# Reading a minibinder interface on a glycine zipper protein

The surface this binder covers is mostly helical, a stretch of nonpolar side chains and glycines bordered by polar and charged residues. It belongs to the target, a glycine zipper family protein from Algoriphagus. The binder is a 66-residue minibinder with two helices.

Target sequence: MPFTPQTFRPSFEVNPKLAKAAHNLSSLLIAIGQKSITPGHEQKINEMVAGVNDFSSPDPELLKHLTSVQVGILKLLENDLQIVAKNHYQGQWLAIGMAAFGIPLGVAFGASLGNMAFMGLGLPIGMGIGIAVGTAKDTQALQEGRQLNWISK

Starting binder sequence: SDDDLTPDEKRRKWYRKNLPMLEKIKKNVEEELASGKPTAIERFILELALKGAKKVIKWLKEMLAQ

Predicted complex (target, then binder):
Amino acid sequence: MPFTPQTFRPSFEVNPKLAKAAHNLSSLLIAIGQKSITPGHEQKINEMVAGVNDFSSPDPELLKHLTSVQVGILKLLENDLQIVAKNHYQGQWLAIGMAAFGIPLGVAFGASLGNMAFMGLGLPIGMGIGIAVGTAKDTQALQEGRQLNWISK
Amino acid sequence: SDDDLTPDEKRRKWYRKNLPMLEKIKKNVEEELASGKPTAIERFILELALKGAKKVIKWLKEMLAQ
Repeated sequence: MPFTPQTFRPSFEVNPKLAKAAHNLSSLLIAIGQKSITPGHEQKINEMVAGVNDFSSPDPELLKHLTSVQVGILKLLENDLQIVAKNHYQGQWLAIGMAAFGIPLGVAFGASLGNMAFMGLGLPIGMGIGIAVGTAKDTQALQEGRQLNWISK
Repeated sequence: SDDDLTPDEKRRKWYRKNLPMLEKIKKNVEEELASGKPTAIERFILELALKGAKKVIKWLKEMLAQ
């Protein structure tokens, strides 16, 4: 395990949301440890975890900090190494498909047919296209060894 | 209130919001197709929307079950 372990806190035993966030971060670090990443990225991740361990604010602020560190680590991995969690592109492209295809197709259907009741039909079409594109990208990440064995819960 | 949600809670809330909307679209499309009123082009668009709705509904249910 190349990463600093999280410090135990008594509040983890009585605050289910906080315990879940801490567990998600811990499981993320285990999954990252199964990948070959540079020492520079390992150091950045360790610094973020050390910042969590040194955090001395009440539980609501701690929960927000745990969550932001998880997001920050995932962004670092994607931006620098194109490493992503499971289902990452599926979720991303569902939203893109809706905005980039679903809404424009709906407008085109409503305008070209002269019937605005058809505007909503673009939405499931665009979202469906998005899931298909996102699934292909998730499969590619897996095949290229860029997918973490990890899902955020 | 949304400021208090984790990213995972926000994502699941979004999925739960969209699922009934897509179920309603699916039902409306099925009724319109059954009516016999759509032209050939309208029927093609409705069938695509039905395929999309079914796929997205299945996907959302799978994500919410995790």

Nothing here was measured in an experiment: structures and binding effects alike are computational predictions. Each mutant is made from the current lead, the best design so far, and is compared with it. Mutations are always in the binder, and the starting design is the first lead.

## Two glutamates and the middle of helix 2

True or false: compared with the current lead, E42D changes predicted binding very little.

Prediction: False; binding deteriorates sharply. E42, in helix 2, rests against the target's F118. Aspartate keeps the charge but is one methylene shorter, so reach may be what matters here. The mutant cannot be placed reliably on the target, which leaves its new contacts unknown.

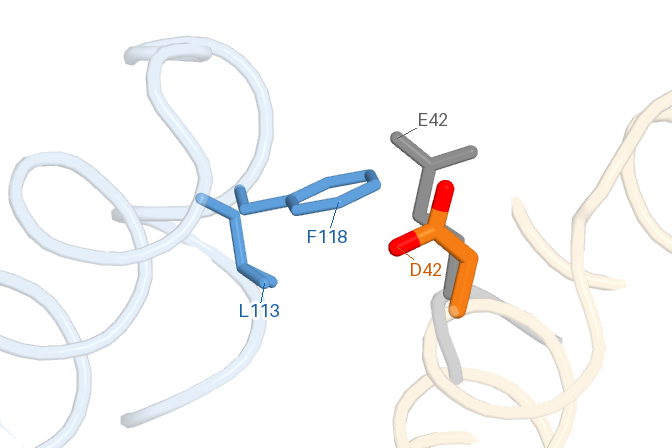
E42D beside target L113 and F118, with the old side chain in gray, the new one in orange and target residues in blue. Throughout, dashed lines are the polar contacts of just the one model drawn; the text counts only contacts that most of the models share.

True or false: E9I would be expected to cost the binder some of its binding.

Prediction: True, some binding is lost. E9, in helix 1, forms a salt bridge with the target's K17. No dependable bound structure emerges for the mutant, but isoleucine has no charge to offer a lysine, and that is the likely cost.

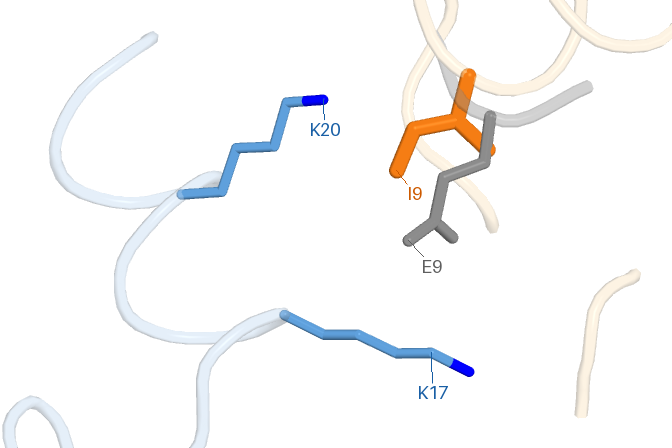
E9I near target K17 and K20.

Is modelled binding lower or higher after I45M and A49I together?

Prediction: Lower. In helix 2, I45 meets target F109, F118 and L121, while A49 lies against target L121 and I125. A longer or bulkier side chain could crowd this patch, though the mutant's placement is uncertain and neither mutation is tested alone.

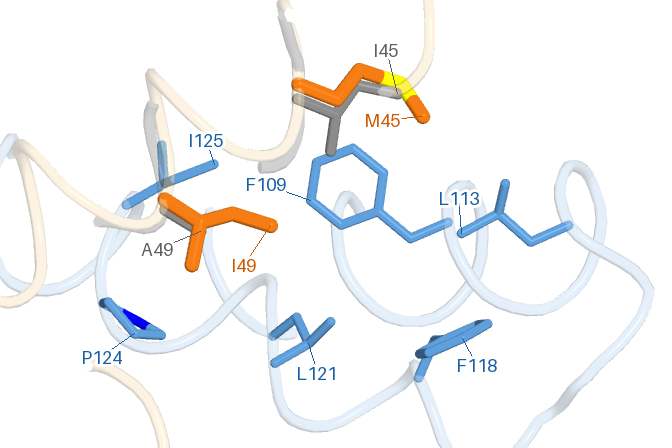
I45M and A49I among target F109, L113, F118, L121, P124 and I125.

## The face of helix 1

Would W14R be considered an affinity-maturing change in the model?

Prediction: Yes, it matures affinity. W14 lies against target L94, M98 and M127, whereas the arginine keeps no lasting contact with the target. The contacts do not explain why giving up this packing helps. The W14R mutant becomes the current lead.

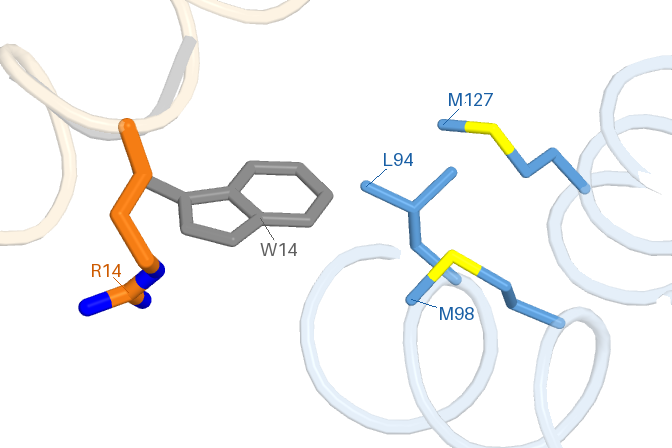
W14R beside target L94, M98 and M127.

Does the mutant with L22E and E32F represent an improvement in predicted binding?

Prediction: Yes, an improvement. L22 sits against target P124 and M127, and the glutamate only grazes these and L123. Farther along helix 1, E32 has no stable partner, but the phenylalanine reaches target F118. The new aromatic contact plausibly outweighs the lost leucine packing, although the two effects are not separated. Both mutations join W14R in the current lead.

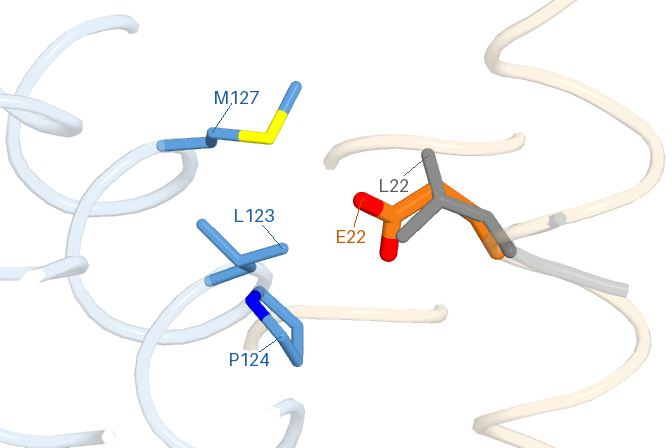
L22E facing target L123, P124 and M127.

## The polar rim and neighbouring helix positions

True or false: compared with the current lead, D8Y with Q66R changes computed binding very little.

Prediction: False; binding deteriorates. D8, early in helix 1, hydrogen-bonds to target S152 and touches K153; tyrosine keeps only the K153 contact. At the binder's C-terminus, Q66 hydrogen-bonds to target N87, which arginine merely brushes. Binder T6 and M63 also lose touch with target T67 and N87, respectively, while E22 gains contact with target P124. The lost hydrogen bonds are a plausible cause.

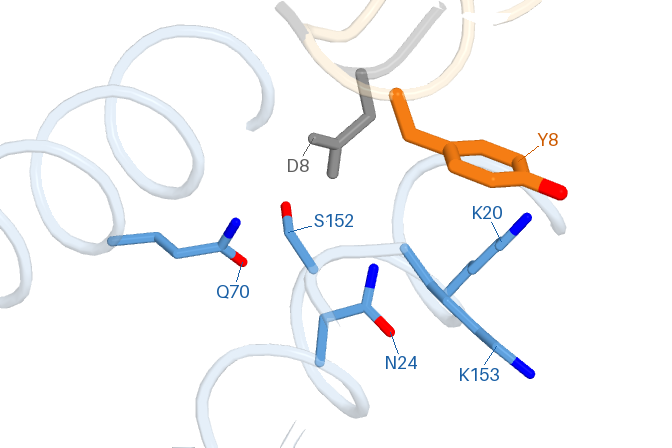
D8Y with target K20, N24, Q70, S152 and K153.

True or false: R11I with E22Q would cost the binder some of its predicted binding.

Prediction: True, binding weakens. R11, in helix 1, hydrogen-bonds to the backbone of target S152, which an isoleucine side chain cannot do. Binder T6 also slips off target T67. Position 22 skims the same residues as before, so suspicion falls on R11I, without proof.

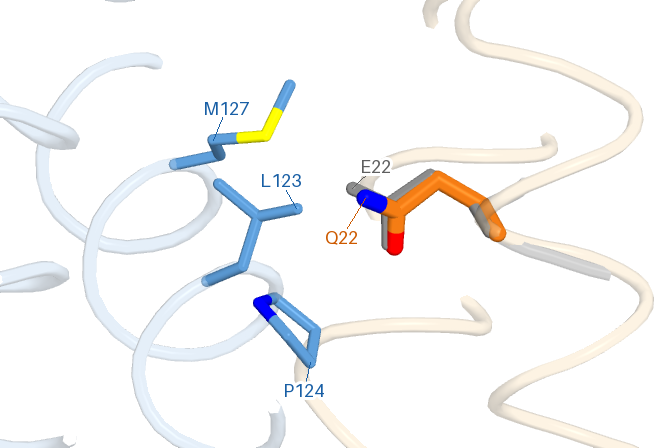
E22Q near target L123, P124 and M127.

Is computed binding lower or higher after the reversal R14W?

Prediction: Lower. Tryptophan regains contact with target L94 and M98, and binder E9 settles against target K17. However, R11 loses its hydrogen bond to the target's S152 backbone, and T6 leaves target T67. The large ring may gain local packing by shifting the nearby end of the binder. The current lead keeps R14.

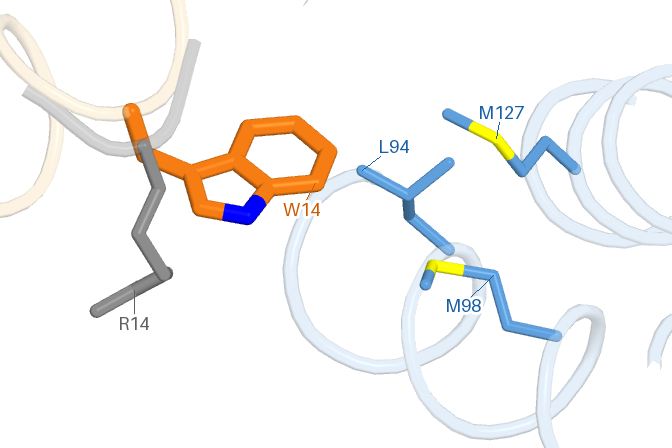
R14W beside target L94, M98 and M127.

Would D8W with L46N be expected to mature affinity?

Prediction: No, the pair erodes affinity severely. D8W removes the carboxylate that bonds to target S152, and L46N puts a polar amide where a helix 2 leucine covers target L121. Either could be costly, and the mutant has no trustworthy bound arrangement to inspect.

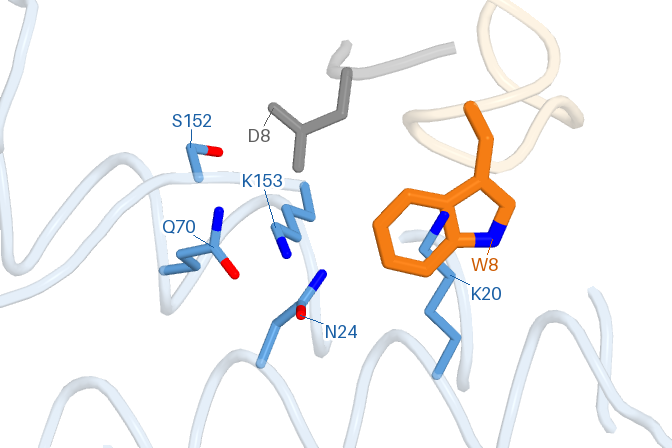
D8W, with the mutant overlaid on the earlier design's pose, near target K20, N24, Q70, S152 and K153.

Does the mutant with D8E and N18H represent an improvement in modelled binding?

Prediction: No, a regression. Glutamate preserves the hydrogen bond to target S152 and the contact with K153. In helix 1, H18 only brushes target M127, just as N18 does. These unchanged contacts leave the decline unexplained.

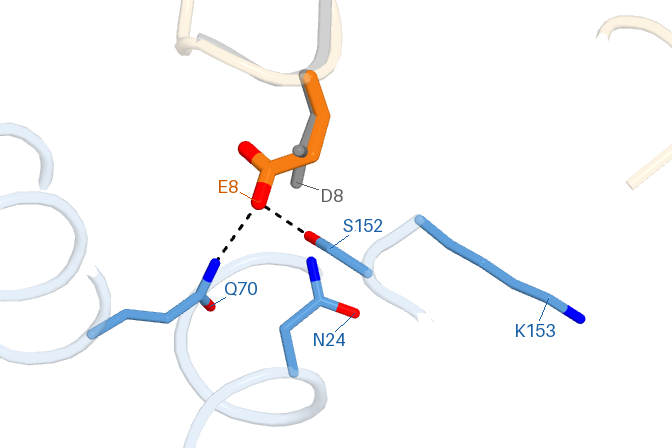
D8E with target N24, Q70, S152 and K153.

True or false: compared with the current lead, D8Q alone changes predicted binding very little.

Prediction: False; binding deteriorates. Glutamine still lies against target S152 and K153, but the hydrogen bond is gone, and a new contact between binder E22 and target P124 does not make up for it. This single mutation suggests that aspartate's short reach, its negative charge or both suit the target's lysine-tipped tail.

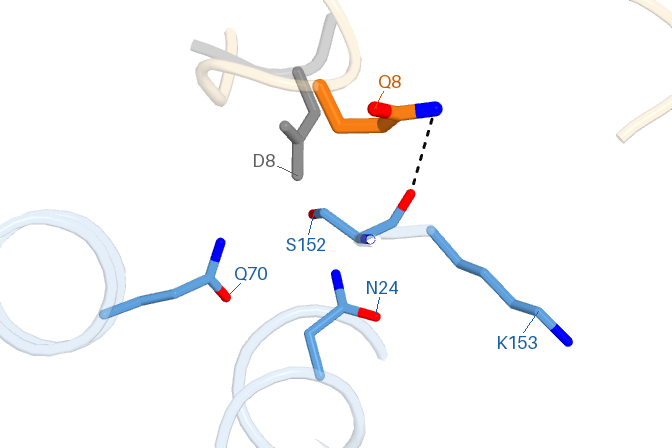
D8Q with target N24, Q70, S152 and K153.

## The nonpolar centre

True or false: I45A with V56I would be expected to cost the binder some binding.

Prediction: True, and the loss is large. In the current lead, I45 contacts target F109, and V56, also in helix 2, contacts target M127 and I131. Alanine may leave a gap at one site while isoleucine overfills the other. With the mutant's position unresolved, both ideas remain inferences.

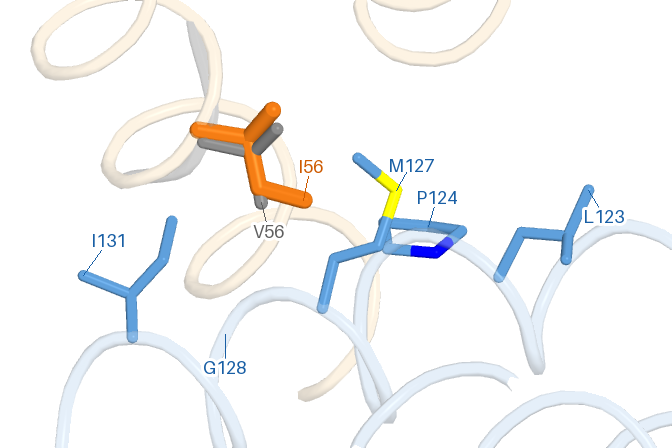
V56I among target L123, P124, M127, G128 and I131.

Is predicted binding lower or higher after F32S and A53M?

Prediction: Much lower. Serine removes the ring that meets target F118. A53, in helix 2, lies just within reach of target P124, where a long methionine may not fit. No reliable complex is obtained, and the blame cannot be divided.

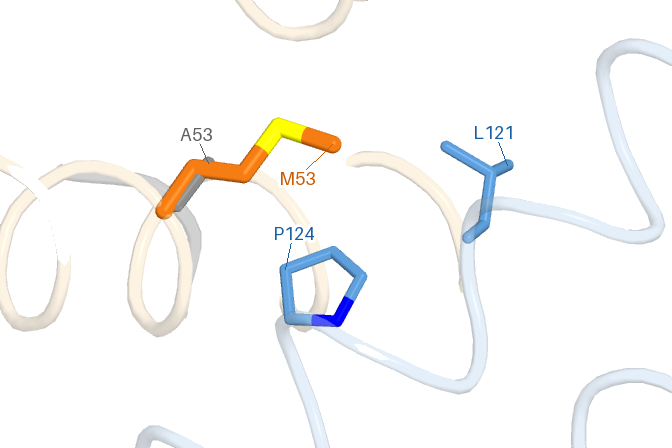
A53M beside target L121 and P124.

## The ends of the binder and the helices between

Would D3Q count as an affinity-maturing change in the model?

Prediction: No, affinity stays about flat. D3, in the N-terminal loop, makes only glancing contact with target K64, and glutamine finds no regular partner. This position seems to contribute little with either side chain, and the current lead keeps D3.

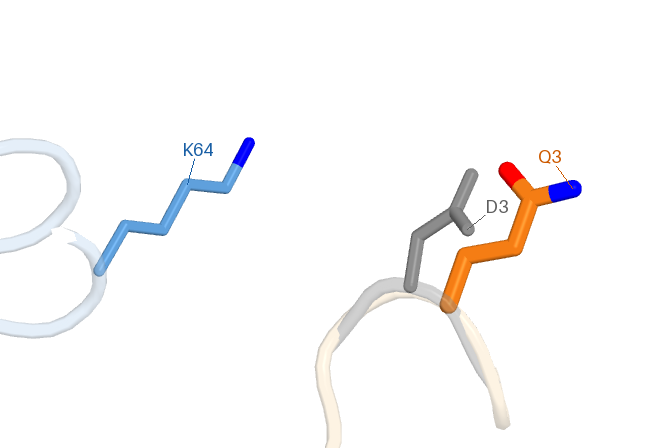
D3Q near target K64.

Does the mutant with D8S and I25N represent an improvement in computed binding?

Prediction: No, a large regression. Serine hydrogen-bonds to the backbone of target S152 but gives up the K153 contact. I25, in helix 1, rests on target P124, and the polar asparagine does not maintain that contact. Binder D4 also loses its backbone hydrogen bond to target K17, and T6 leaves target L63 and T67. The pair appears to loosen the centre and the rim together.

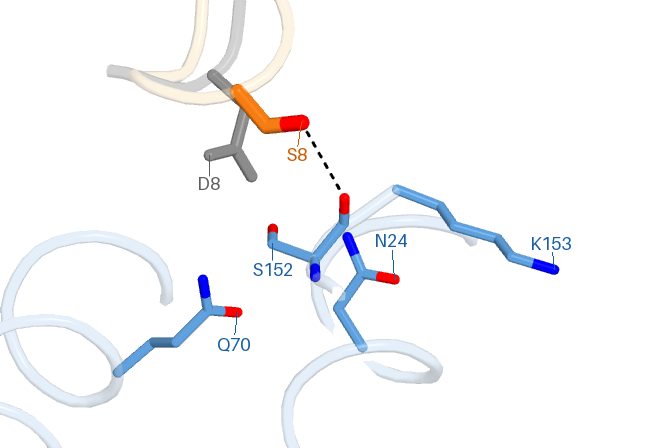
D8S with target N24, Q70, S152 and K153.

True or false: compared with the current lead, E9W with Q66R changes modelled binding very little.

Prediction: False; binding deteriorates greatly. Tryptophan cannot replace the salt bridge from E9 to target K17, and Q66R replaces the amide that bonds to target N87. Losing these polar pairings would fit the earlier mutants at both positions, but how this one sits on the target is unclear.

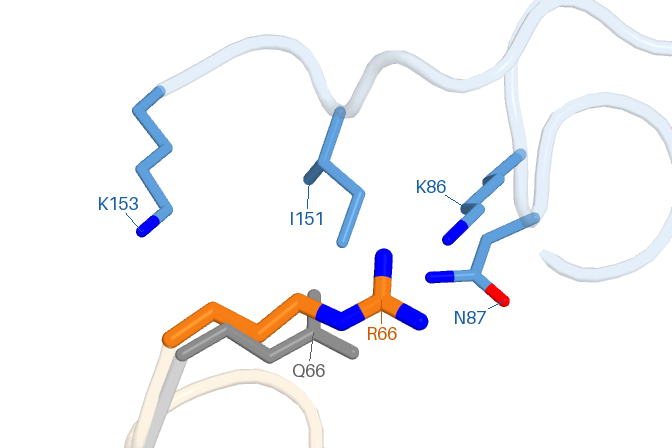
Q66R, with the mutant overlaid on the earlier design's pose, near target K86, N87, I151 and K153.

True or false: L48I with W59R would cost the binder some of its computed binding.

Prediction: True, much of it is lost. In helix 2, L48 contacts target I125, while W59 hydrogen-bonds to target Q90 and spreads over Q90, G91, L94 and I131. Arginine is probably a poor substitute for that broad ring, and isoleucine's different branching may add to the cost. The mutant yields no convincing complex against which to check either idea.

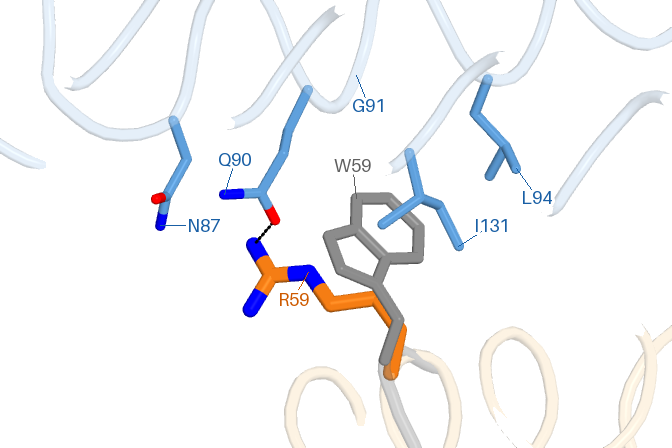
W59R among target N87, Q90, G91, L94 and I131.

Is binding expected to be lower or higher after D4S and T6V?

Prediction: Lower. In the N-terminal loop, the backbone of D4 hydrogen-bonds to target K17, which S4 scarcely reaches. T6 contacts target L63 and T67, but valine keeps only L63. Binder D8 also loses its hydrogen bond to target S152. Since even a backbone contact suffers, the original side chains may help to shape the loop.

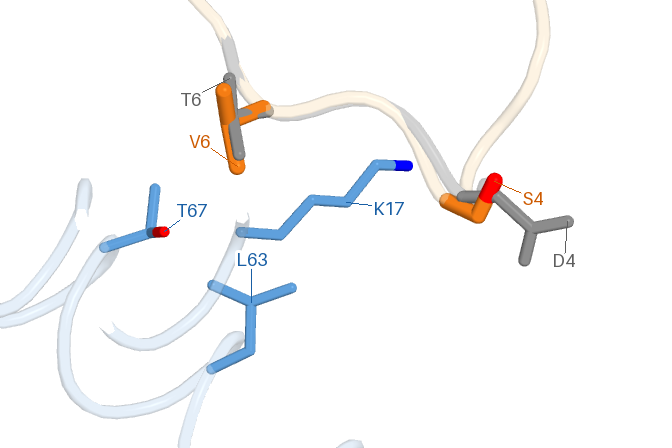
D4S and T6V near target K17, L63 and T67.

Would N28D with A49S be predicted to mature affinity?

Prediction: Yes, the pair matures affinity. Position 28, in helix 1, has no persistent target contact before or after. In helix 2, S49 keeps alanine's contacts with target L121 and I125 and adds a hydrogen bond to the L121 backbone. A small hydroxyl can find a backbone partner even in a nonpolar patch, which may explain the gain, although N28D could also contribute. Both mutations are carried forward.

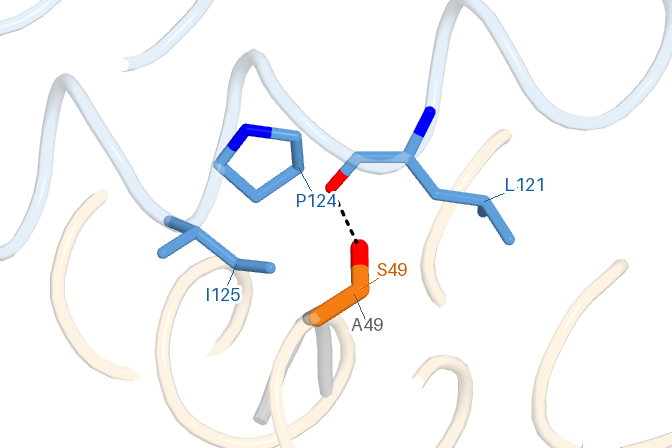
A49S beside target L121, P124 and I125.

## The whole interface

The best design overall carries W14R, L22E, N28D, E32F and A49S. It is predicted to bind far better than the starting design, and its interface is modelled with confidence.

Final binder sequence: SDDDLTPDEKRRKRYRKNLPMEEKIKKDVEEFLASGKPTAIERFILELSLKGAKKVIKWLKEMLAQ

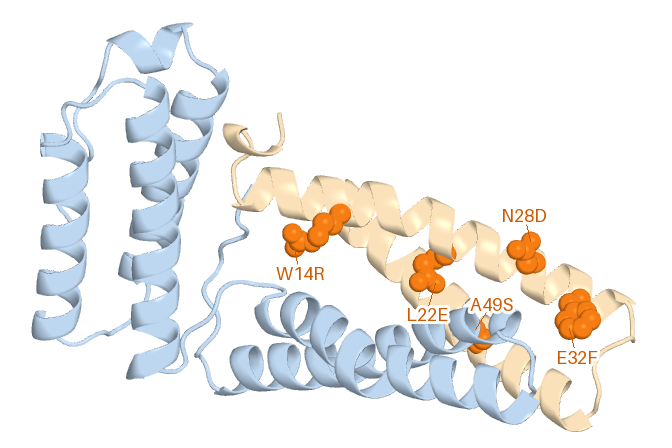
The whole final complex, with the target in pale blue, the binder in pale orange and side chains that differ from the start as orange spheres.

In the centre, the predictions favor closely fitted nonpolar side chains. Binder I25, I45, L46, L48, A53 and V56 cover the target from L121 to I131, with help from K55, and W59 supplies a broad ring and a hydrogen bond to target Q90. Beside target F118, they favor glutamate over aspartate at binder position 42. An aromatic F32 and a small, hydrogen-bonding S49 also appear to suit this surface, though each arrives with a second mutation.

At the rim, the predictions favor specific polar partners: binder D8 with target S152, E9 with target K17 and, less certainly, Q66 with target N87. They also favor keeping D4 and T6 in the binder's loop, and arginine over tryptophan at position 14, even though tryptophan touches more of the target.

The clearest changes to avoid, by these predictions, are replacing binder D8, removing the charge of E9 and shortening E42. Paired mutations also caution against bulk at binder positions 49 and 53, polar side chains at 25 and 46, resizing 45 and 56, and giving up the ring at 59.